Nanobody variants against a DUF4406 domain-containing protein

The target is a DUF4406 domain-containing protein: MSKTIFISQPMGGLSDEQVLQERTAAISKAKALLGEDVAPLETFFDDFGPAAKPLDYLARSIEFLAKADVAIFAPGWKNARGCRIEHQCAEDYGIPVMEV

The starting nanobody, numbered sequentially along its chain, is: EVQLVESGGGVVQPGRSLRLSCAASGFTISDKTMHWVRQAPGKGLEWIGNINKGGSADYNPSLKSLVTISRDDSTNTLYLQMNSLRAEDTAIYYCARPSLSGYYSDNPGPESFYWGKGTLVTVSS

The two are predicted to dock like this:
Amino acid sequence: MSKTIFISQPMGGLSDEQVLQERTAAISKAKALLGEDVAPLETFFDDFGPAAKPLDYLARSIEFLAKADVAIFAPGWKNARGCRIEHQCAEDYGIPVMEV
Amino acid sequence: EVQLVESGGGVVQPGRSLRLSCAASGFTISDKTMHWVRQAPGKGLEWIGNINKGGSADYNPSLKSLVTISRDDSTNTLYLQMNSLRAEDTAIYYCARPSLSGYYSDNPGPESFYWGKGTLVTVSS
């Protein structure tokens, strides 16, 4: 039975390649720690234009967090504002947290 | 290697229509959501709309009746059709593709996109 996972990862200043590498690593670690297949939520939101605000992205991200069985927090999440807020939301609203 | 080149701009009289093109290279245009954005003189960026990987377009509500976004996958080209042009439509028009970091950003903005050079549209009698 696969788990739906939400991946919270820092992205500031990273290339597309670096973002994908970190995401793949987080998925692999979550799968190993959970001991079962995982289904990552698709959270690369590409429909926002260049004028969108950080809060627009975070609002959409929290909508997706609400769908998750487990929220996965990648290394460095404590240093990213969006990740910290997602972490607090997961804790306060009872979505299991896994820090990888 | 990701390049976006807009064309089709120029001086046009009010009430006329104009189609802009954006030639993409370094990636397959149908694999990404593509955006059109404009910037009028002395103003900020204004999002016009996008076309997603499946070919479905979404628009700024204030512009929806005036514009159509399409793409031709065989030529790797994005289009913006603009109708009933008015002086307020005078702007530099850009096509843009988000980078992956732009999806999650403490700092969303122009740096989270790949941009074309822009094409100037001047609506003038």
């Amino acid at each position: 039975m696969s788990k739906t996972i939400f991946i919270s990862q820092p992205m500031g200043g990273l290339s597309d390649e670096q973002v994908l590498q970190e995401r793949t690593a987080a998925i692999s670690k979550a799968k190993a720690l959970l001991g079962e297949d995982v289904a990552p939520l698709e959270t690369f939101f590409d429909d926002f234009g260049p004028a969108a605000k950080p809060l627009d992205y975070l609002a959409r991200s929290i909508e997706f967090l609400a769908k998750a069985d487990v929220a996965i927090f990648a290394p460095g999440w404590k240093n990213a504002r969006g990740c910290r807020i997602e972490h607090q939301c997961a804790e306060d609203y009872g979505i299991p947290v896994m820090e990888v | 290697e990701v390049q976006l080149v807009e064309s089709g701009g120029g001086v046009v009289q009010p009430g006329r229509s104009l189609r802009l093109s954006c030639a993409a290279s370094g990636f397959t245009i149908s694999d990404k959501t593509m955006h059109w954005v404009r910037q009028a003189p002395g103003k900020g960026l204004e999002w016009i709309g996008n076309i997603n990987k499946g070919g479905s377009a979404d628009y700024n509500p204030s512009l929806k009746s005036l514009v159509t976004i399409s793409r031709d996958d065989s030529t790797n080209t994005l289009y913006l059709q603009m109708n009933s042009l008015r002086a307020e439509d005078t702007a530099i028009y850009y096509c843009a593709r988000p980078s992956l970091s732009g999806y999650y950003s403490d700092n969303p903005g122009p740096e989270s996109f790949y941009w074309g050079k822009g094409t100037l549209v001047t609506v003038s009698s």

All the structures and binding effects described here come from computational prediction, and none from a laboratory measurement.

With the starting nanobody as the template, what does Ser105Thr in CDR3 do?

Prediction: Binding is expected to stay about the same. Serine only grazes the target's Pro54, while threonine, a methyl group larger, rests against target Gly82. The new contact brings no clear advantage, so the template stays.

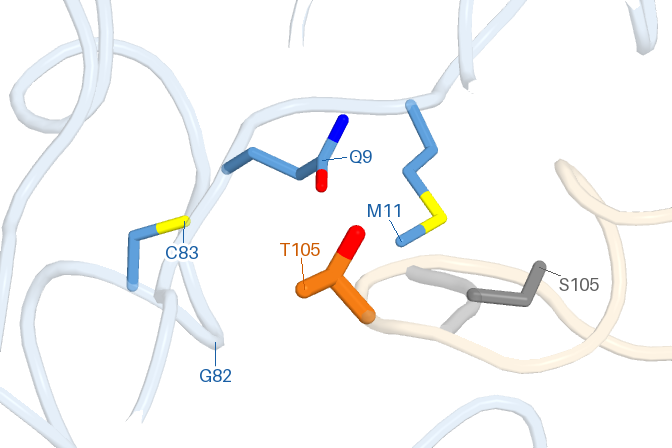
Ser105Thr, with the old side chain in gray, the new one in orange, and target Gln9, Met11, Gly82 and Cys83 in blue. In every panel, a dashed line is a polar contact in that particular model; some don't hold up in repeat predictions, and the text doesn't count them.

What happens when Leu100Tyr puts an aromatic ring into CDR3?

Prediction: The modelled interface holds level, and leucine stays. Either residue lies against target Asp16, Val19, Leu20 and Phe44 and hydrogen-bonds to Asp16 through its backbone. This largely hydrophobic patch seems to accept a ring as readily as a branched chain.

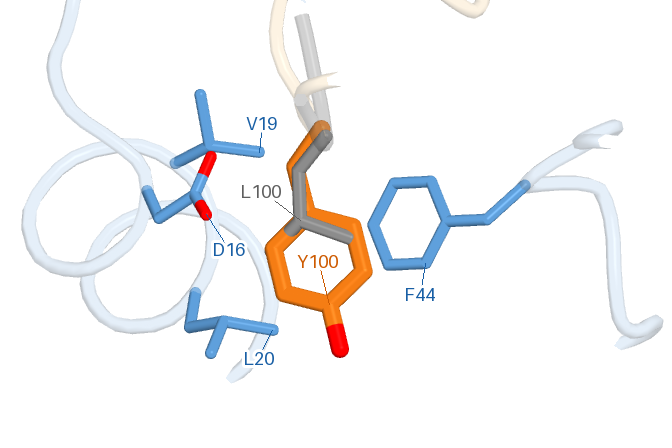
Leu100Tyr beside target Asp16, Val19, Leu20 and Phe44.

How does the CDR3 pair Ser99Asn and Ser105Val fare?

Prediction: It is computed to be neutral and is not kept. Asn99, like serine, merely brushes target Asp16. Val105 gives the target's Tyr57, Leu58 and Gly82 a nonpolar partner, but the binder's Ser101 loses contact with target Met11, so gain and loss may cancel.

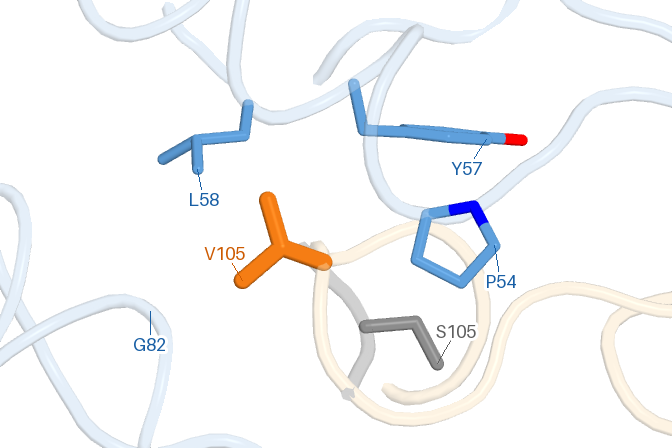
Ser105Val with target Pro54, Tyr57, Leu58 and Gly82.

What follows from Thr33Val in CDR1 together with Tyr104Gly in CDR3?

Prediction: This design is predicted to bind much like the template, which stays. Valine still touches target Asp46 but lacks the hydroxyl to hydrogen-bond with it. Glycine gives up the tyrosine's contact with target Met11, and the salt bridge between binder Asp106 and target Arg81 goes too. The contacts do not explain why these losses cost so little.

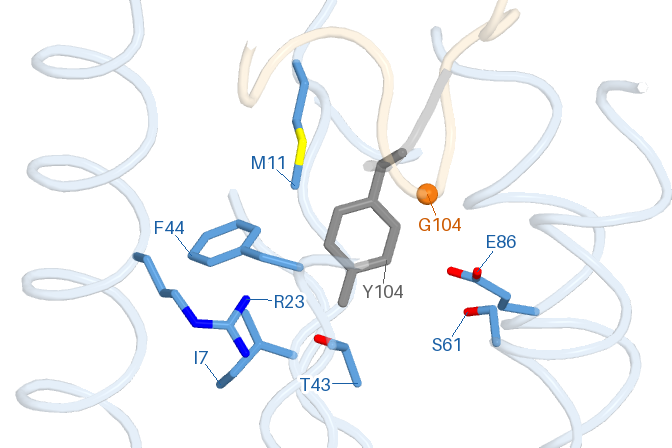
Tyr104Gly amid target residues including Met11, Thr43, Phe44 and Glu86.

Suppose Tyr104Gly is paired with Leu100Pro instead?

Prediction: Computed binding hardly moves, and neither mutation is retained. Pro100 meets target Asp16 and Val19 but not Leu20 or Phe44, and the backbone hydrogen bond to Asp16 disappears, as fits a residue with no amide hydrogen. Gly104 only skims target Ala80, Arg81 and Gly82, and both it and Ser101 are parted from target Met11. A new hydrogen bond from binder His35 to the backbone of target Phe48 may compensate in part.

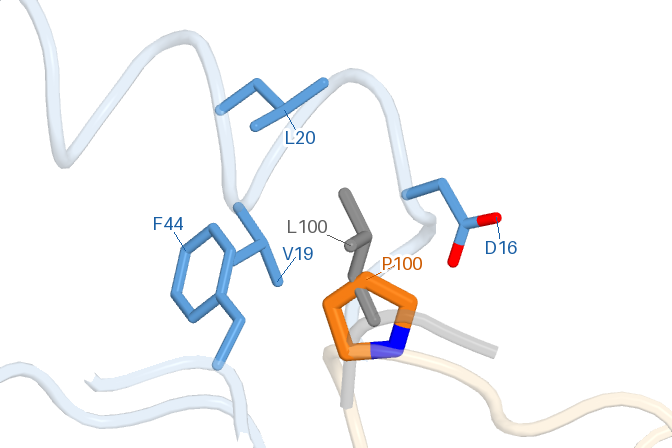
Leu100Pro facing target Asp16, Val19, Leu20 and Phe44.

What of the neighboring CDR3 mutations Gly102Asp and Tyr103His?

Prediction: The modelled interface neither improves nor deteriorates, leaving the template as it is. Gly102 lightly touches target Tyr57, whereas aspartate finds no lasting partner. Where Tyr103 rests on target Phe45, histidine also reaches Met11 and Phe44 and hydrogen-bonds to the Phe45 backbone. Meanwhile, binder Asp106 loses its salt bridge to target Arg81.

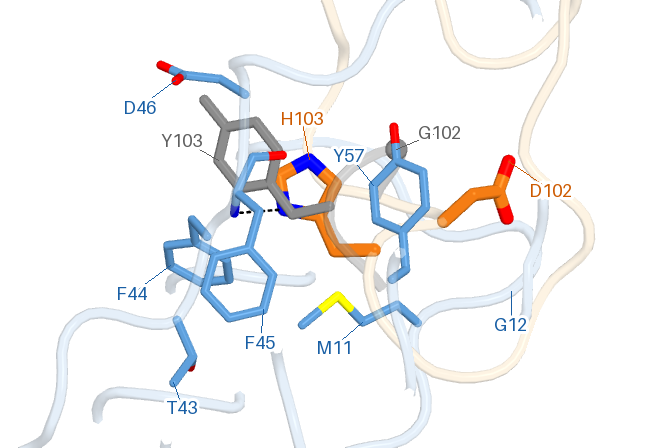
Tyr103His and Gly102Asp near target Met11, Phe44, Phe45 and Tyr57.

Do Pro98Ile and Ser99Asn, early in CDR3, change the picture?

Prediction: No real change in binding is predicted, and the pair is set aside. Isoleucine keeps proline's contact with target Asp46 and extends to Tyr57, while Asn99 stays at the fringe of target Leu14 and Asp16. In the framework, Trp47 comes away from target Gly49, perhaps offsetting the added packing.

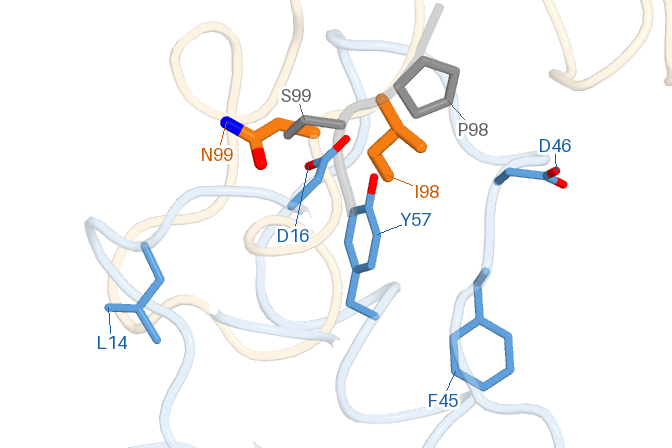
Pro98Ile and Ser99Asn with target Leu14, Asp16, Phe45, Asp46 and Tyr57.

How does CDR3 respond to the larger side chains of Ser101Val and Pro108Trp?

Prediction: The computed effect is negligible, so the template stands. Valine sits against target Met11 just as serine does. Tryptophan spreads beyond proline's contact with target Pro54 to cover Ala52, Lys53 and Tyr57 as well. Touching more of the target does not automatically improve predicted binding.

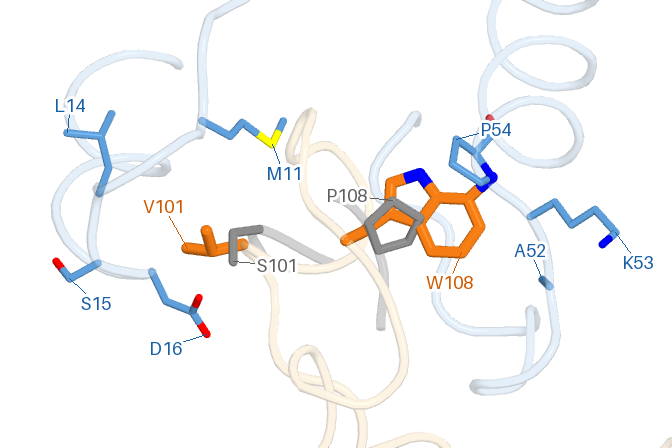
Pro108Trp and Ser101Val alongside target Met11, Ala52, Lys53 and Pro54.

What comes of Ile29Phe in CDR1 combined with Tyr104Glu in CDR3?

Prediction: The pair is predicted to boost binding, and this design becomes the template. Neither residue at position 29 has a stable contact with the target. Glu104 preserves the packing against target Met11 and adds hydrogen bonds to the backbone of Met11 and Gly12. A carboxylate suits exposed backbone amides, which offers a plausible explanation, although an indirect contribution from Phe29 cannot be excluded.

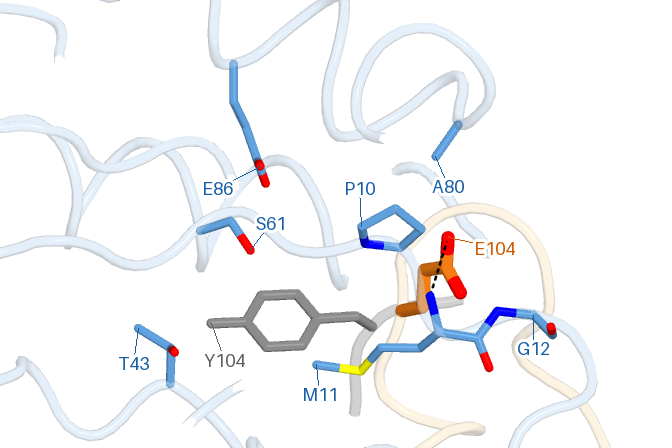
Tyr104Glu among target residues including Pro10, Met11, Gly12 and Glu86.

On this template, what does Phe113Trp in CDR3 do by itself?

Prediction: The modelled interface improves, and Trp113 is carried forward. Both rings lie on target Gly49 and Pro50, and the broader indole may cover that loop more fully. Elsewhere, binder Trp47 gains contact with target Pro50 and binder Tyr114 with target Asp16. The improvement comes even though the binder's Glu104 now sits near the like charge of target Glu86.

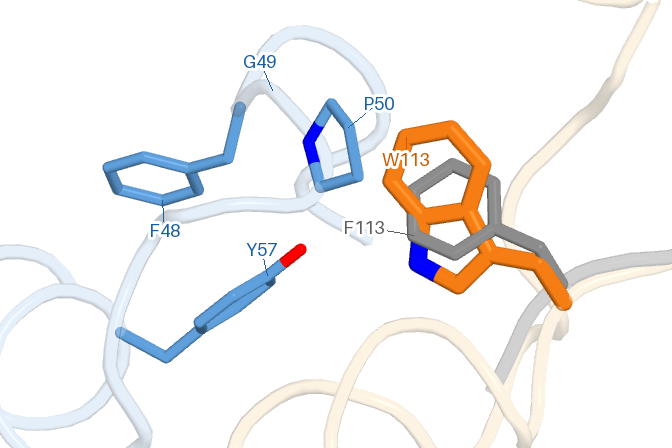
Phe113Trp next to target Phe48, Gly49, Pro50 and Tyr57.

What if CDR3 gains one ring and loses another, through Ser99Tyr and Tyr103Leu?

Prediction: The design is predicted to bind far better and takes over as the template. Position 99 makes only glancing contact with target Asp16, before and after. Tyr103 in the outgoing template lies against target Met11 and Tyr57, whereas leucine settles among Phe44, Phe45, Asp46 and Tyr57. A compact, branched hydrophobic group may fit this aromatic surface better, though the two mutations are not tested separately.

Nearby, binder Ser105 picks up target Pro54, the backbone of binder Asp106 hydrogen-bonds to target Arg81, and Glu104 is no longer close to target Glu86. Binder Tyr114 lets go of target Asp16.

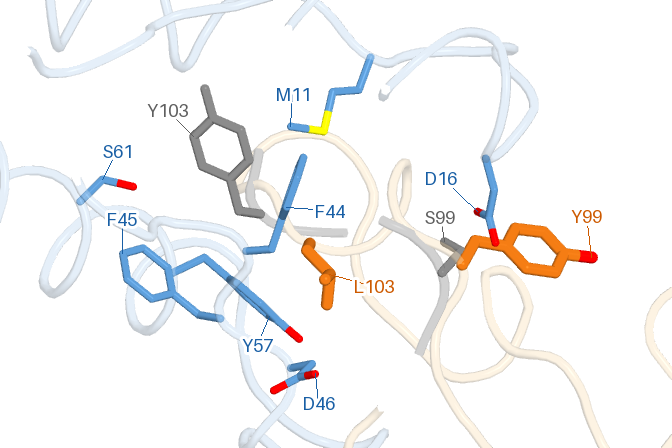
Tyr103Leu and Ser99Tyr with target Asp16, Phe44, Phe45, Asp46 and Tyr57.

Where do Leu103Tyr and Asp106Pro take the new template?

Prediction: Together they are predicted to diminish binding, and they are dropped. Tyrosine returns to target Met11 and Tyr57, leaving Phe44, Phe45 and Asp46. Asp106 nestles against target Arg81 and hydrogen-bonds with Arg81 and Gly82, but proline, lacking both carboxylate and amide hydrogen, holds no contact. Among other shifts, binder Ser101 loses its hydrogen bond to the backbone of target Leu14, and framework Val37 leaves target Pro50. Either mutation could be responsible.

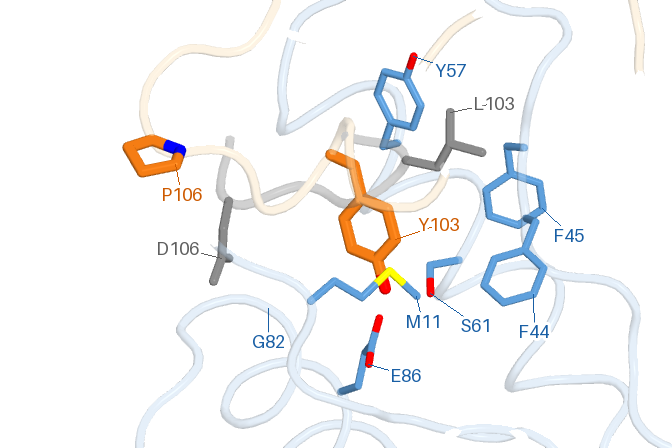
Leu103Tyr and Asp106Pro near target Met11, Phe44, Phe45, Tyr57 and Gly82.

How do the adjacent rings of Leu103Phe and Glu104Tyr compare with the template?

Prediction: The modelled interface deteriorates sharply, so the template is kept. Phe103 still meets target Phe44, Phe45 and Tyr57 but misses Asp46. Tyr104 touches target Pro10 and Ala80 in addition to Met11. Farther along the binder, Asp106 loses its backbone hydrogen bond to target Arg81 and its bond to Gly82, and Pro108 slips off target Tyr57. The added bulk may displace the rest of the loop.

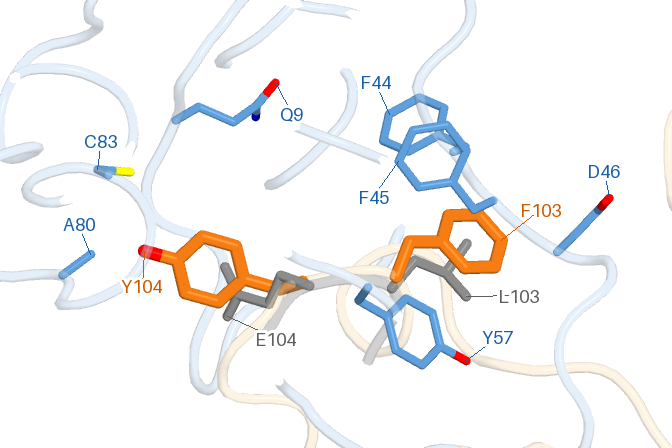
Leu103Phe and Glu104Tyr beside target Phe44, Phe45, Asp46, Tyr57 and Ala80.

What is the effect of Thr33His in CDR1 with Gly109Tyr in CDR3?

Prediction: The combination is computed to be highly unfavorable and is not adopted. In the template, Thr33 hydrogen-bonds to target Asp46 through both side chain and backbone, and Gly109 just reaches target Pro50. The mutant cannot be placed reliably on the target, so its contacts are unknown. Crowding by the larger side chains is only a guess.

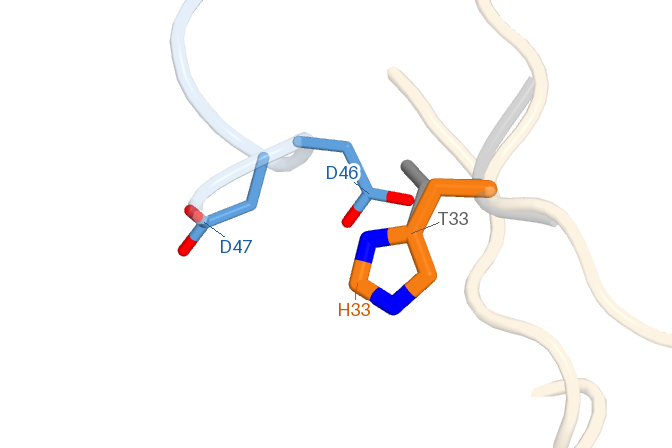
Thr33His with target Asp46 and Asp47.

And if Leu103Tyr comes with Ser105Met?

Prediction: This design is predicted to bind far worse, and the template remains. Tyr103 hydrogen-bonds to target Ser61 and touches Met11, Phe45 and Tyr57, but gives up Phe44 and Asp46. Met105 keeps target Leu58 and reaches Tyr57, Gly82 and Glu86, while losing Pro54 and the backbone hydrogen bond to Arg81. Binder Asp106 also loses its own backbone bond to target Arg81 and its bond to Gly82. The new contacts apparently cannot replace the old fit.

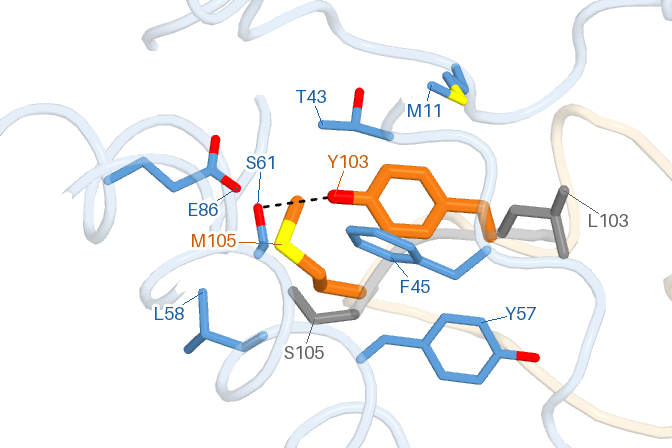
Leu103Tyr and Ser105Met amid target Met11, Phe45, Tyr57, Leu58, Ser61 and Glu86.

What happens when Arg97Tyr and Asp106Leu exchange CDR3 charges for neutral side chains?

Prediction: The mutations are predicted to diminish binding greatly, and neither is kept. Arg97 forms a salt bridge with target Asp16, whereas tyrosine has no consistent partner. Leu106 barely reaches target Pro54 and Arg81, and the hydrogen bonds to Arg81 and Gly82 vanish. Losing these polar anchors is the likely cause, though their shares cannot be separated.

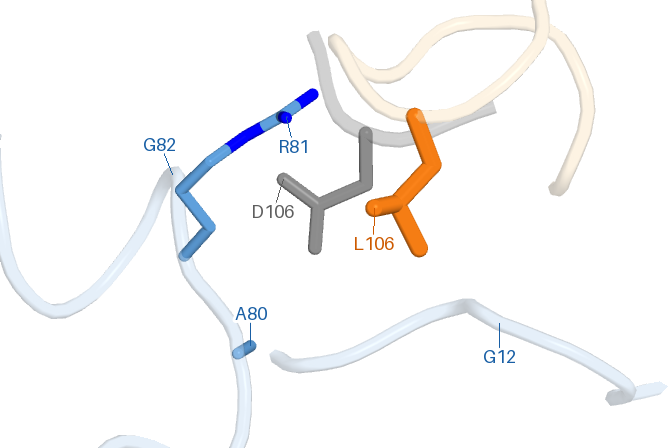
Asp106Leu near target Gly12, Ala80, Arg81 and Gly82.

The best design overall carries Ile29Phe, Ser99Tyr, Tyr103Leu, Tyr104Glu and Phe113Trp. Its interface is modelled with confidence, and it is predicted to bind far better than the starting nanobody.

Its sequence is: EVQLVESGGGVVQPGRSLRLSCAASGFTFSDKTMHWVRQAPGKGLEWIGNINKGGSADYNPSLKSLVTISRDDSTNTLYLQMNSLRAEDTAIYYCARPYLSGLESDNPGPESWYWGKGTLVTVSS

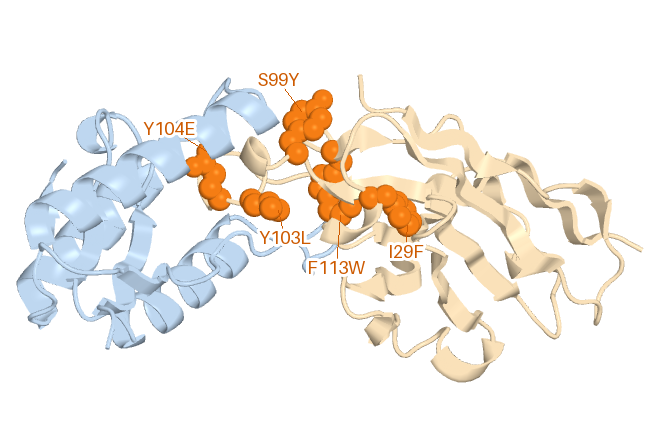
The whole final complex, with the target in pale blue, the binder in pale orange, and side chains that differ from the start as orange spheres.

What, then, does this target want from a binder? The predictions favor leucine at binder position 103, against target Phe44, Phe45, Asp46 and Tyr57. They favor tryptophan at 113, the one gain traced to a single mutation, where it joins framework Val37, Trp47 and Trp115 around target Pro50. Glutamate at 104 belongs to the favored combination, although in the best design it only packs against target Met11, without its earlier hydrogen bonds. Phe29 and Tyr99 have no evident role in contact.

The favored polar anchors are the binder's Thr33, His35 and Asn50 along target Asp46 and Asp47, Arg97 opposite target Asp16, and a small Ser105 with Asp106 at target Arg81 and Gly82. Position 100 tolerates leucine, tyrosine or proline, at least on the starting template. Judging from paired mutations, the predictions argue against replacing Leu103 with an aromatic ring, adding bulky side chains at 33, 104, 105 or 109, and removing the charged groups at 97 and 106.